Mutating a helical minibinder against a plant UBC domain

The surface this binder covers combines a helix near the target's N-terminus, neighboring strands and an aspartate-rich loop. The target is a UBC core domain-containing protein from malvids, and the 81-residue binder met it with its first and third helices.

Target sequence: MATNENLPPNVIKQLAKELKSLDESPPEGIKVGVNDDDFSTIFADIEGPAGTPYENGVFRMKLLLSHDFPHSPPKGYFLTKIFHPNIATNGEICVNTLKKDWNPSLGLRHVLIVSSDGNFC

Starting binder: SSSKRRFFLRALYFLVEFLEEVEEKIEEQGTIDEEELVKLFRKAIRKLKKQGDDDAVDLAEDQFENVFDSVLEEVKRKQNQ

Predicted starting complex, target first:
Amino acid sequence: MATNENLPPNVIKQLAKELKSLDESPPEGIKVGVNDDDFSTIFADIEGPAGTPYENGVFRMKLLLSHDFPHSPPKGYFLTKIFHPNIATNGEICVNTLKKDWNPSLGLRHVLIVSSDGNFC
Amino acid sequence: SSSKRRFFLRALYFLVEFLEEVEEKIEEQGTIDEEELVKLFRKAIRKLKKQGDDDAVDLAEDQFENVFDSVLEEVKRKQNQ
Repeated sequence: MATNENLPPNVIKQLAKELKSLDESPPEGIKVGVNDDDFSTIFADIEGPAGTPYENGVFRMKLLLSHDFPHSPPKGYFLTKIFHPNIATNGEICVNTLKKDWNPSLGLRHVLIVSSDGNFC
Repeated sequence: SSSKRRFFLRALYFLVEFLEEVEEKIEEQGTIDEEELVKLFRKAIRKLKKQGDDDAVDLAEDQFENVFDSVLEEVKRKQNQ
């Protein structure tokens, strides 16, 4: 469903700063990008960890920012369907640990690293 | 593709540069007037237009304009406190 919402300028500024940092110093096995029609939506390609069933896979995820980011954590979704106890059938990553332990200083880098290590919920 | 991904990442860098320039001016001067804000934005748009084909530039420009409108609104609100 289409949305006409614009993120507040402070959230857009925060996003831009974090995406610049991620491009200049990317976490190992993680490539980030933006949607060509919505800069507020982040896509990441995550390499499956060695020694797991996901080895040699590349998994695409989407991060959606809240209007009060970074005060609230983003919602993450794997766009590649994954059968995993901590990933909902719609691909939503269970973020209970992030919600309970979320700190505004953690940022998108932390979210991506936690997601890549399989530390869901 | 790889080419489109790199184009939009570079576009985002120009947007980040714009935002950082605005922030720097506000820190130096306490505020930024709308004319100076437009000048910085046009600089970012010129860099964007050098980077790609017309269709990709048009899509990125629309997003730049959305960000610019949000920045302008915040600047005006701060001046009216």

All structures and binding effects here were computed, and would take experiments to confirm. Each mutant was built on the best design so far, called the parent, and mutations always refer to the binder.

1. Q63H changed a third-helix glutamine that hydrogen-bonded to the backbone of target D37 and rested on F39. Predicted affinity was about level with the parent's, so the parent stayed. Histidine bonded to the target's D36 backbone instead and still touched F39, apparently a fair substitute.

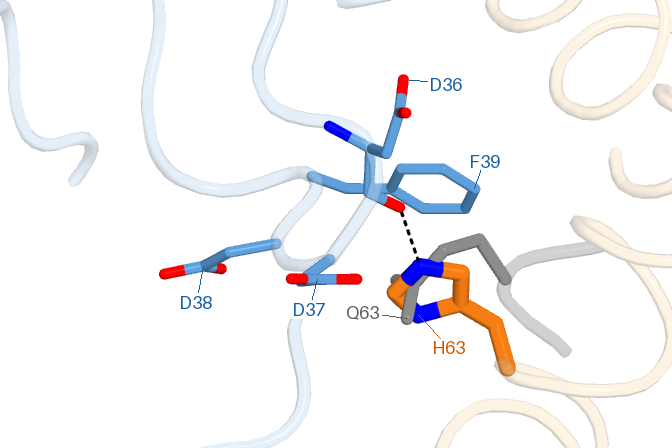
Q63H beside target D36–F39, with the old side chain gray, the new one orange and target residues blue. These views use one predicted model apiece and draw its polar contacts as dashes; only those that persist from model to model count as bonds in the text.

2. A60E/S70M altered two third-helix residues: A60 had no steady contact, and S70 lay against target P9. The result was a predicted loss of binding. The mutant could not be placed reliably, and neither mutation can be singled out.

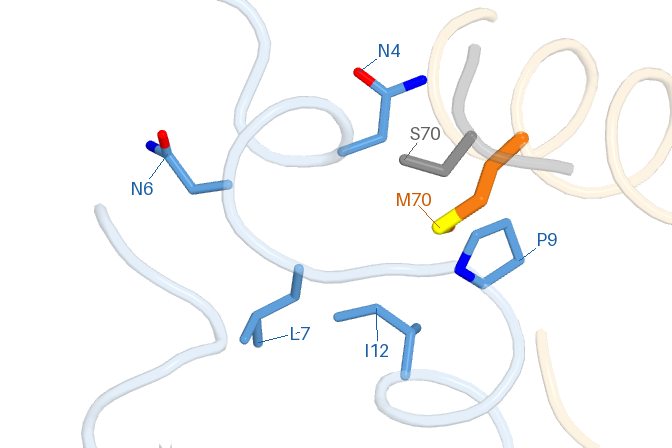
S70M near target N6, L7 and P9.

3. V16D/F64Y replaced a first-helix valine resting on target A16 and a third-helix phenylalanine with no lasting target contact. Against the parent, the pair was predicted to be worse. Its position was uncertain; burying a charge against alanine could be costly, though F64Y may have contributed.

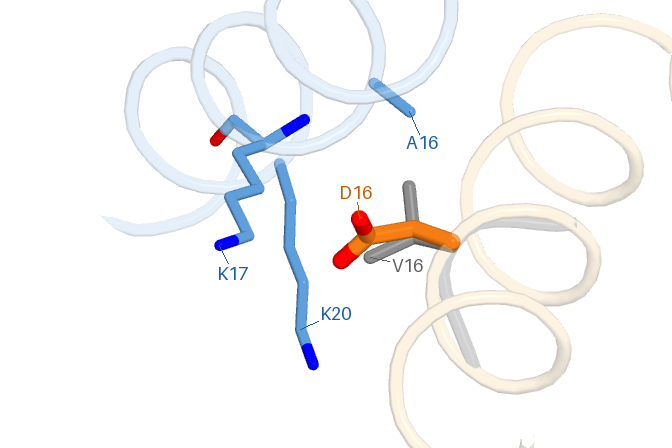
V16D overlaid near target A16, K17 and K20.

4. L9N swapped a first-helix leucine that only grazed target D23. With it, predicted binding came out weaker. No dependable complex emerged, and so faint a contact does not explain the loss.

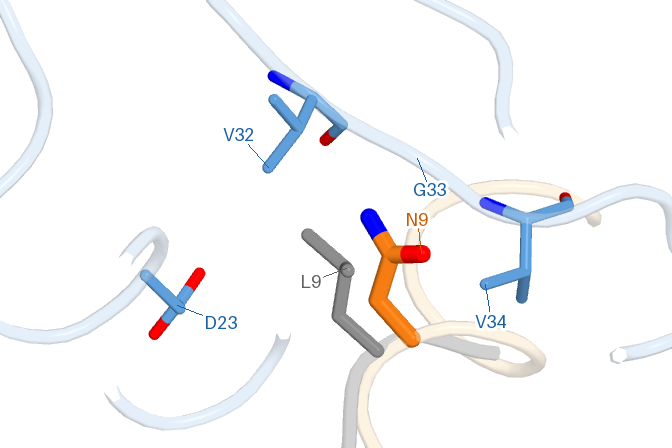
L9N overlaid near target D23, V32 and G33.

5. L12I/E74A changed the leucine sitting on target A16 and a glutamate skimming P9 and N10. Predicted affinity fell, and the binder found no settled position. Isoleucine branches closer to the backbone and may have fitted poorly, but it was not tested alone.

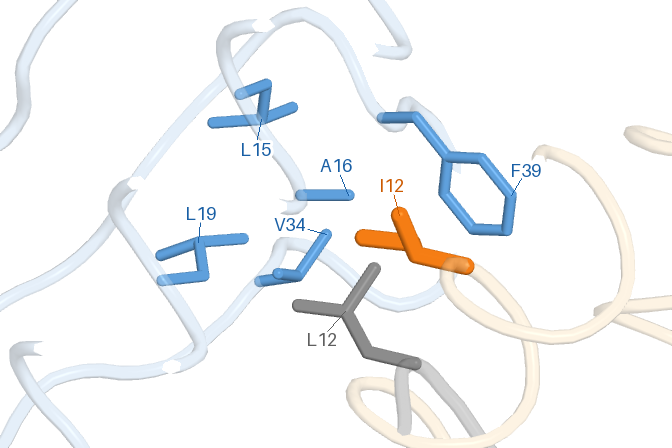
L12I near target L15, A16 and F39.

6. L19E put a charge in place of the first-helix leucine lying against target K13. Modelled binding suffered, with no trustworthy placement. Glutamate might pair with lysine, but this spot probably needed nonpolar contact with the lysine's carbon chain.

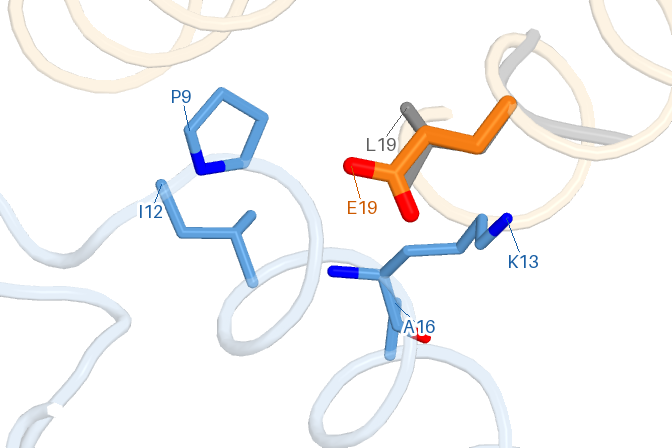
L19E overlaid near target P9, I12 and K13.

7. A11E/F64S replaced an alanine that brushed target F39, along with the noncontacting F64. The prediction was worse than the parent's, and the binding arrangement was unresolved. Charge beside an aromatic ring or lost packing within the binder could be responsible.

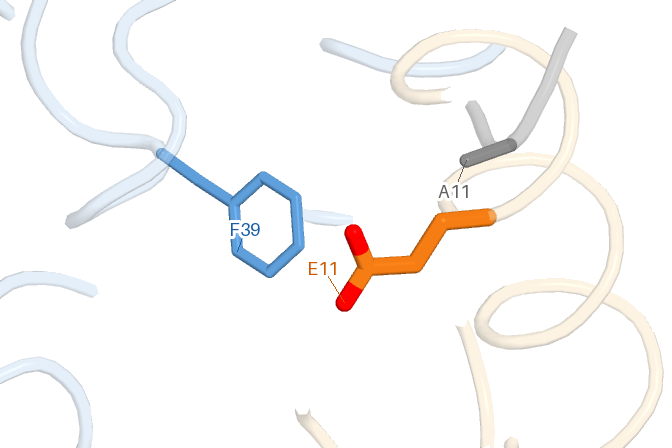
A11E beside target F39.

8. F64K/E74A combined two third-helix changes, at residues with little or no hold on the target. Binding was computed to be weaker, again without a clear placement. The contacts offer no explanation, although every mutant that replaced F64 lost ground, always with a second mutation present.

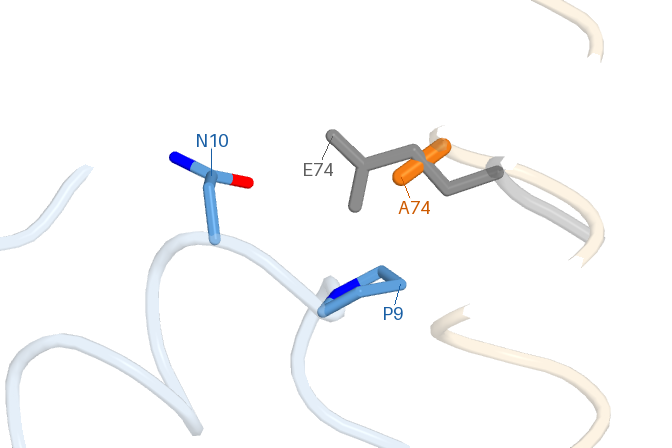
E74A overlaid near target P9 and N10.

9. L12Q/E74N put amides in place of the leucine on target A16 and the glutamate near P9. Predicted affinity dropped, and no convincing complex formed. Glutamine probably suited the nonpolar patch poorly, but E74N confounds that reading.

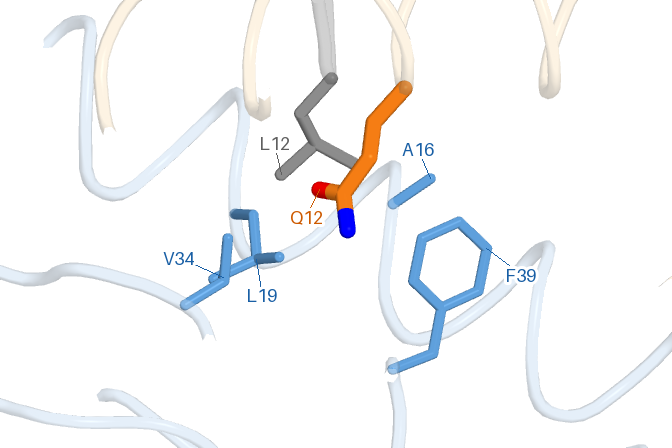
L12Q near target A16, L19 and F39.

10. F8N removed a first-helix ring that leaned on target D36. The modelled result was a loss relative to the parent. The binder's position became doubtful, perhaps because small, polar asparagine could not cover the same surface.

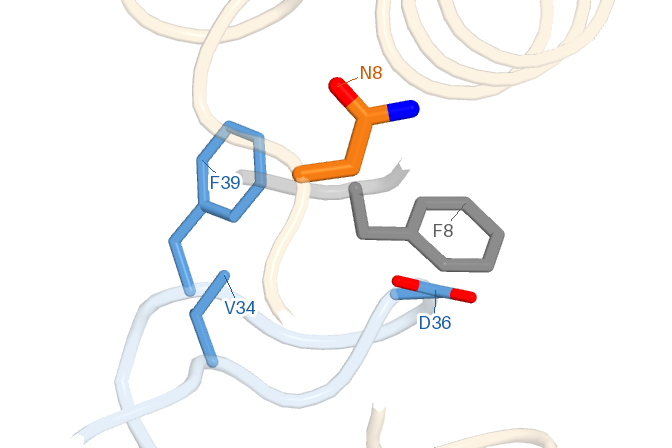
F8N near target V34, D36 and F39.

11. L19I exchanged the leucine on target K13 for its isomer. It was predicted to be far better and became the parent. Isoleucine reached target P9 and I12 while keeping K13, suggesting that its shape fitted this stretch of helix more snugly.

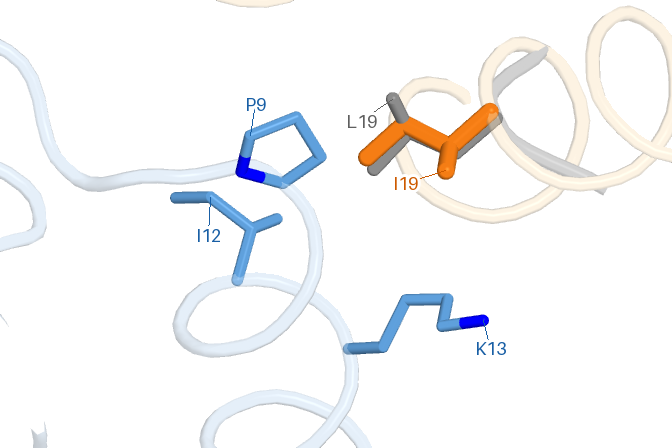
L19I in an overlay with target P9, I12 and K13.

12. E23Q neutralized the first-helix glutamate that formed a salt bridge with target K13. Predicted binding came out about equal, and the mutation was not kept. Glutamine hydrogen-bonded to target N10 and K13 while binder E20 settled against K13, which may have offset the missing bridge.

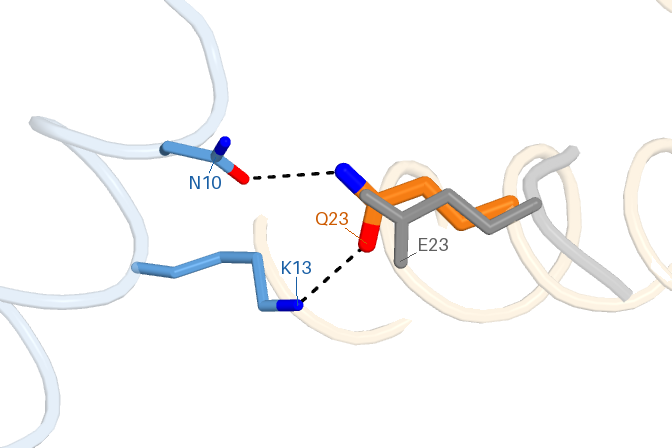
E23Q beside target N10 and K13.

13. E23R/L59M reversed that same charge and changed a leucine touching target D36. Predicted affinity went down. M59 kept its contact, but R23 had no steady partner, and although binder E20 bridged to K13, contacts with target G33, D36 and I12 were lost elsewhere. Repulsion between arginine and K13 is a plausible, unisolated cause.

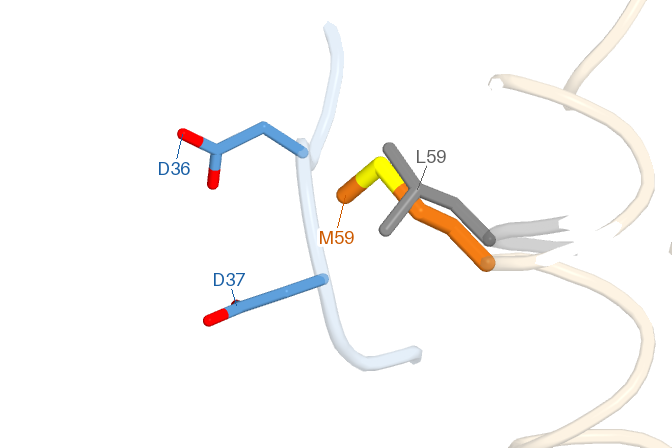
L59M beside target D36 and D37.

14. F8N/I19W replaced the ring on target V34 and D36 and the isoleucine on P9, I12 and K13. The outcome was a large predicted loss, with no reliable placement. Tryptophan may have been too bulky, but F8N had already been unfavorable alone.

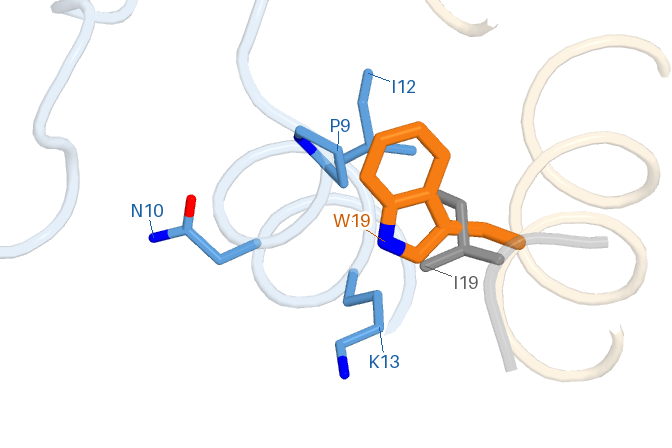
I19W overlaid near target P9, I12 and K13.

15. Q63P/S70M changed the glutamine bonded to target D37 and a serine now just brushing N4 and N6. The pair fared worse in the prediction. P63 kept target F39 but lost the hydrogen bond, while M70 lay on N6. Proline may also have strained the helix, though S70M had featured in an earlier loss too.

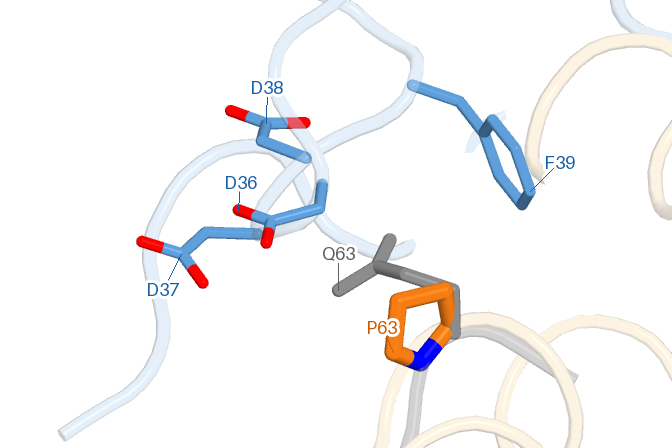
Q63P beside target D36–F39.

16. N66L replaced a third-helix asparagine that touched target N6 and made a backbone hydrogen bond with it. Computed binding came out much the same, so the parent remained. Leucine preserved both interactions, suggesting that the amide side chain was dispensable.

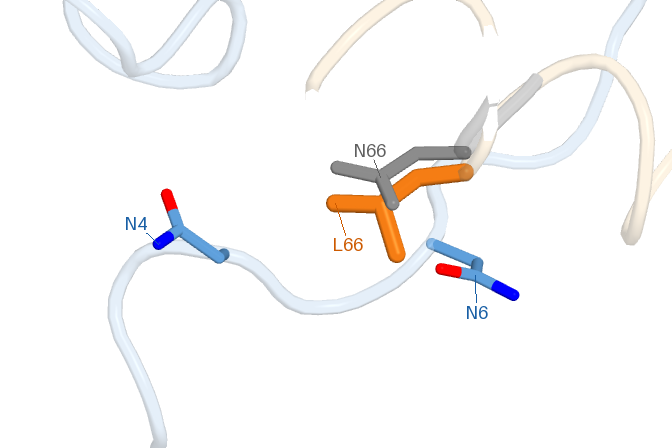
N66L beside target N4 and N6.

17. S2E/F8M changed a first-helix serine without a steady partner and the ring on target V34 and D36. Predicted affinity rose, and both mutations were carried forward. E2 formed a salt bridge with target K31, M8 lay on D36 and F39, and binder R5 traded target G33 for K31 and F43. The charge pair, methionine's flexible fit or both could have helped.

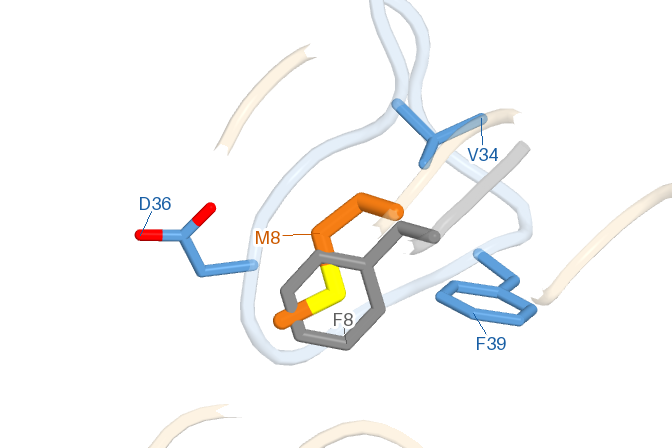
F8M near target V34, D36 and F39.

18. E74M replaced the glutamate that by now rested on target P9. Modelled binding was on a par with the parent's, and the mutation was dropped. Methionine touched the same proline, so charge seemed to matter little here.

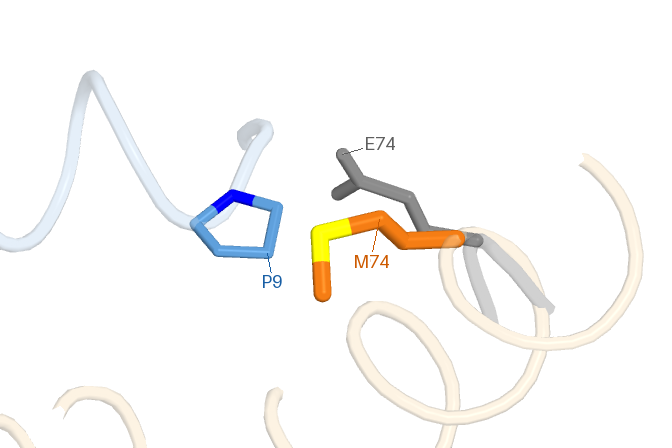
E74M beside target P9.

19. K4R/V16A altered a first-helix lysine salt-bridged to target D36 and the valine against I12, K13 and A16. The pair was predicted to be better and was kept. R4 retained the bridge, and the new alanine only grazed the target. Binder Y13, L15 and E20 gained contacts with target A16, I12 and K13 respectively, while M8 lost F39 and Q63 lost D38. A smaller side chain may have let the helices settle together, but its effect cannot be separated from K4R's.

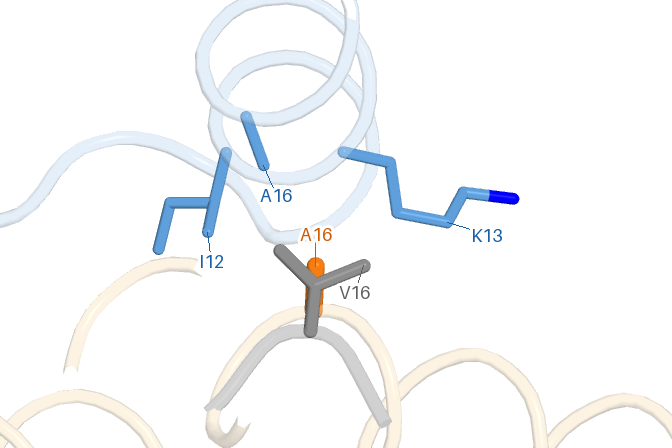
V16A near target I12, K13 and A16.

That last mutant was the best overall, carrying S2E/K4R/F8M/V16A/L19I. It was predicted to bind far better than the starting design, with a confidently modelled interface.

Final binder: SESRRRFMLRALYFLAEFIEEVEEKIEEQGTIDEEELVKLFRKAIRKLKKQGDDDAVDLAEDQFENVFDSVLEEVKRKQNQ

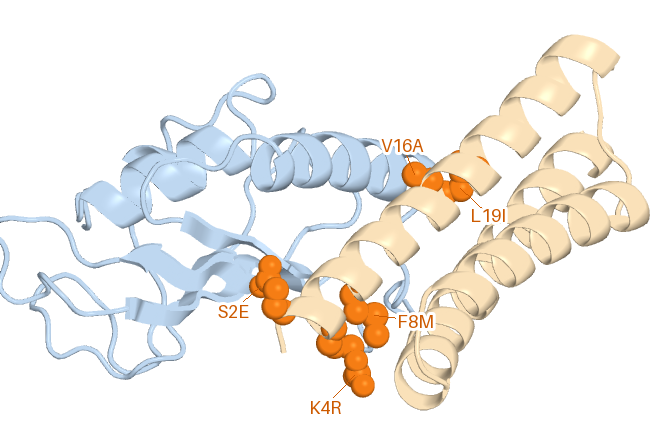
The final complex, with the target pale blue, the binder pale orange and side chains that differ from the start as orange spheres.

The predictions favor a nonpolar center along the binder's first helix. The clearest preference was for isoleucine at position 19, against target P9, I12 and K13. Binder L9, L12 and L15 covered a patch including target I12, L15, A16, L19 and F39. Methionine at position 8 and alanine at 16 also suited this face, though each arrived with another mutation.

Around that center, the modelled interface favored complementary charges: binder E2 with target K31, R4 with D36, R5 and R6 with D23, and E23 with K13, where neutral glutamine did about as well. On the third helix, glutamine or histidine at position 63 could hydrogen-bond to the acidic loop's backbone, V67 and V71 covered target I12 and P9, and positions 66 and 74 tolerated nonpolar replacements.

The predictions argue most directly against asparagine at binder position 8 or 9 and glutamate at 19. More tentatively, since the evidence came from double mutants, they discourage replacing L12 or F64, or introducing aspartate at 16, tryptophan at 19, arginine at 23 or proline at 63.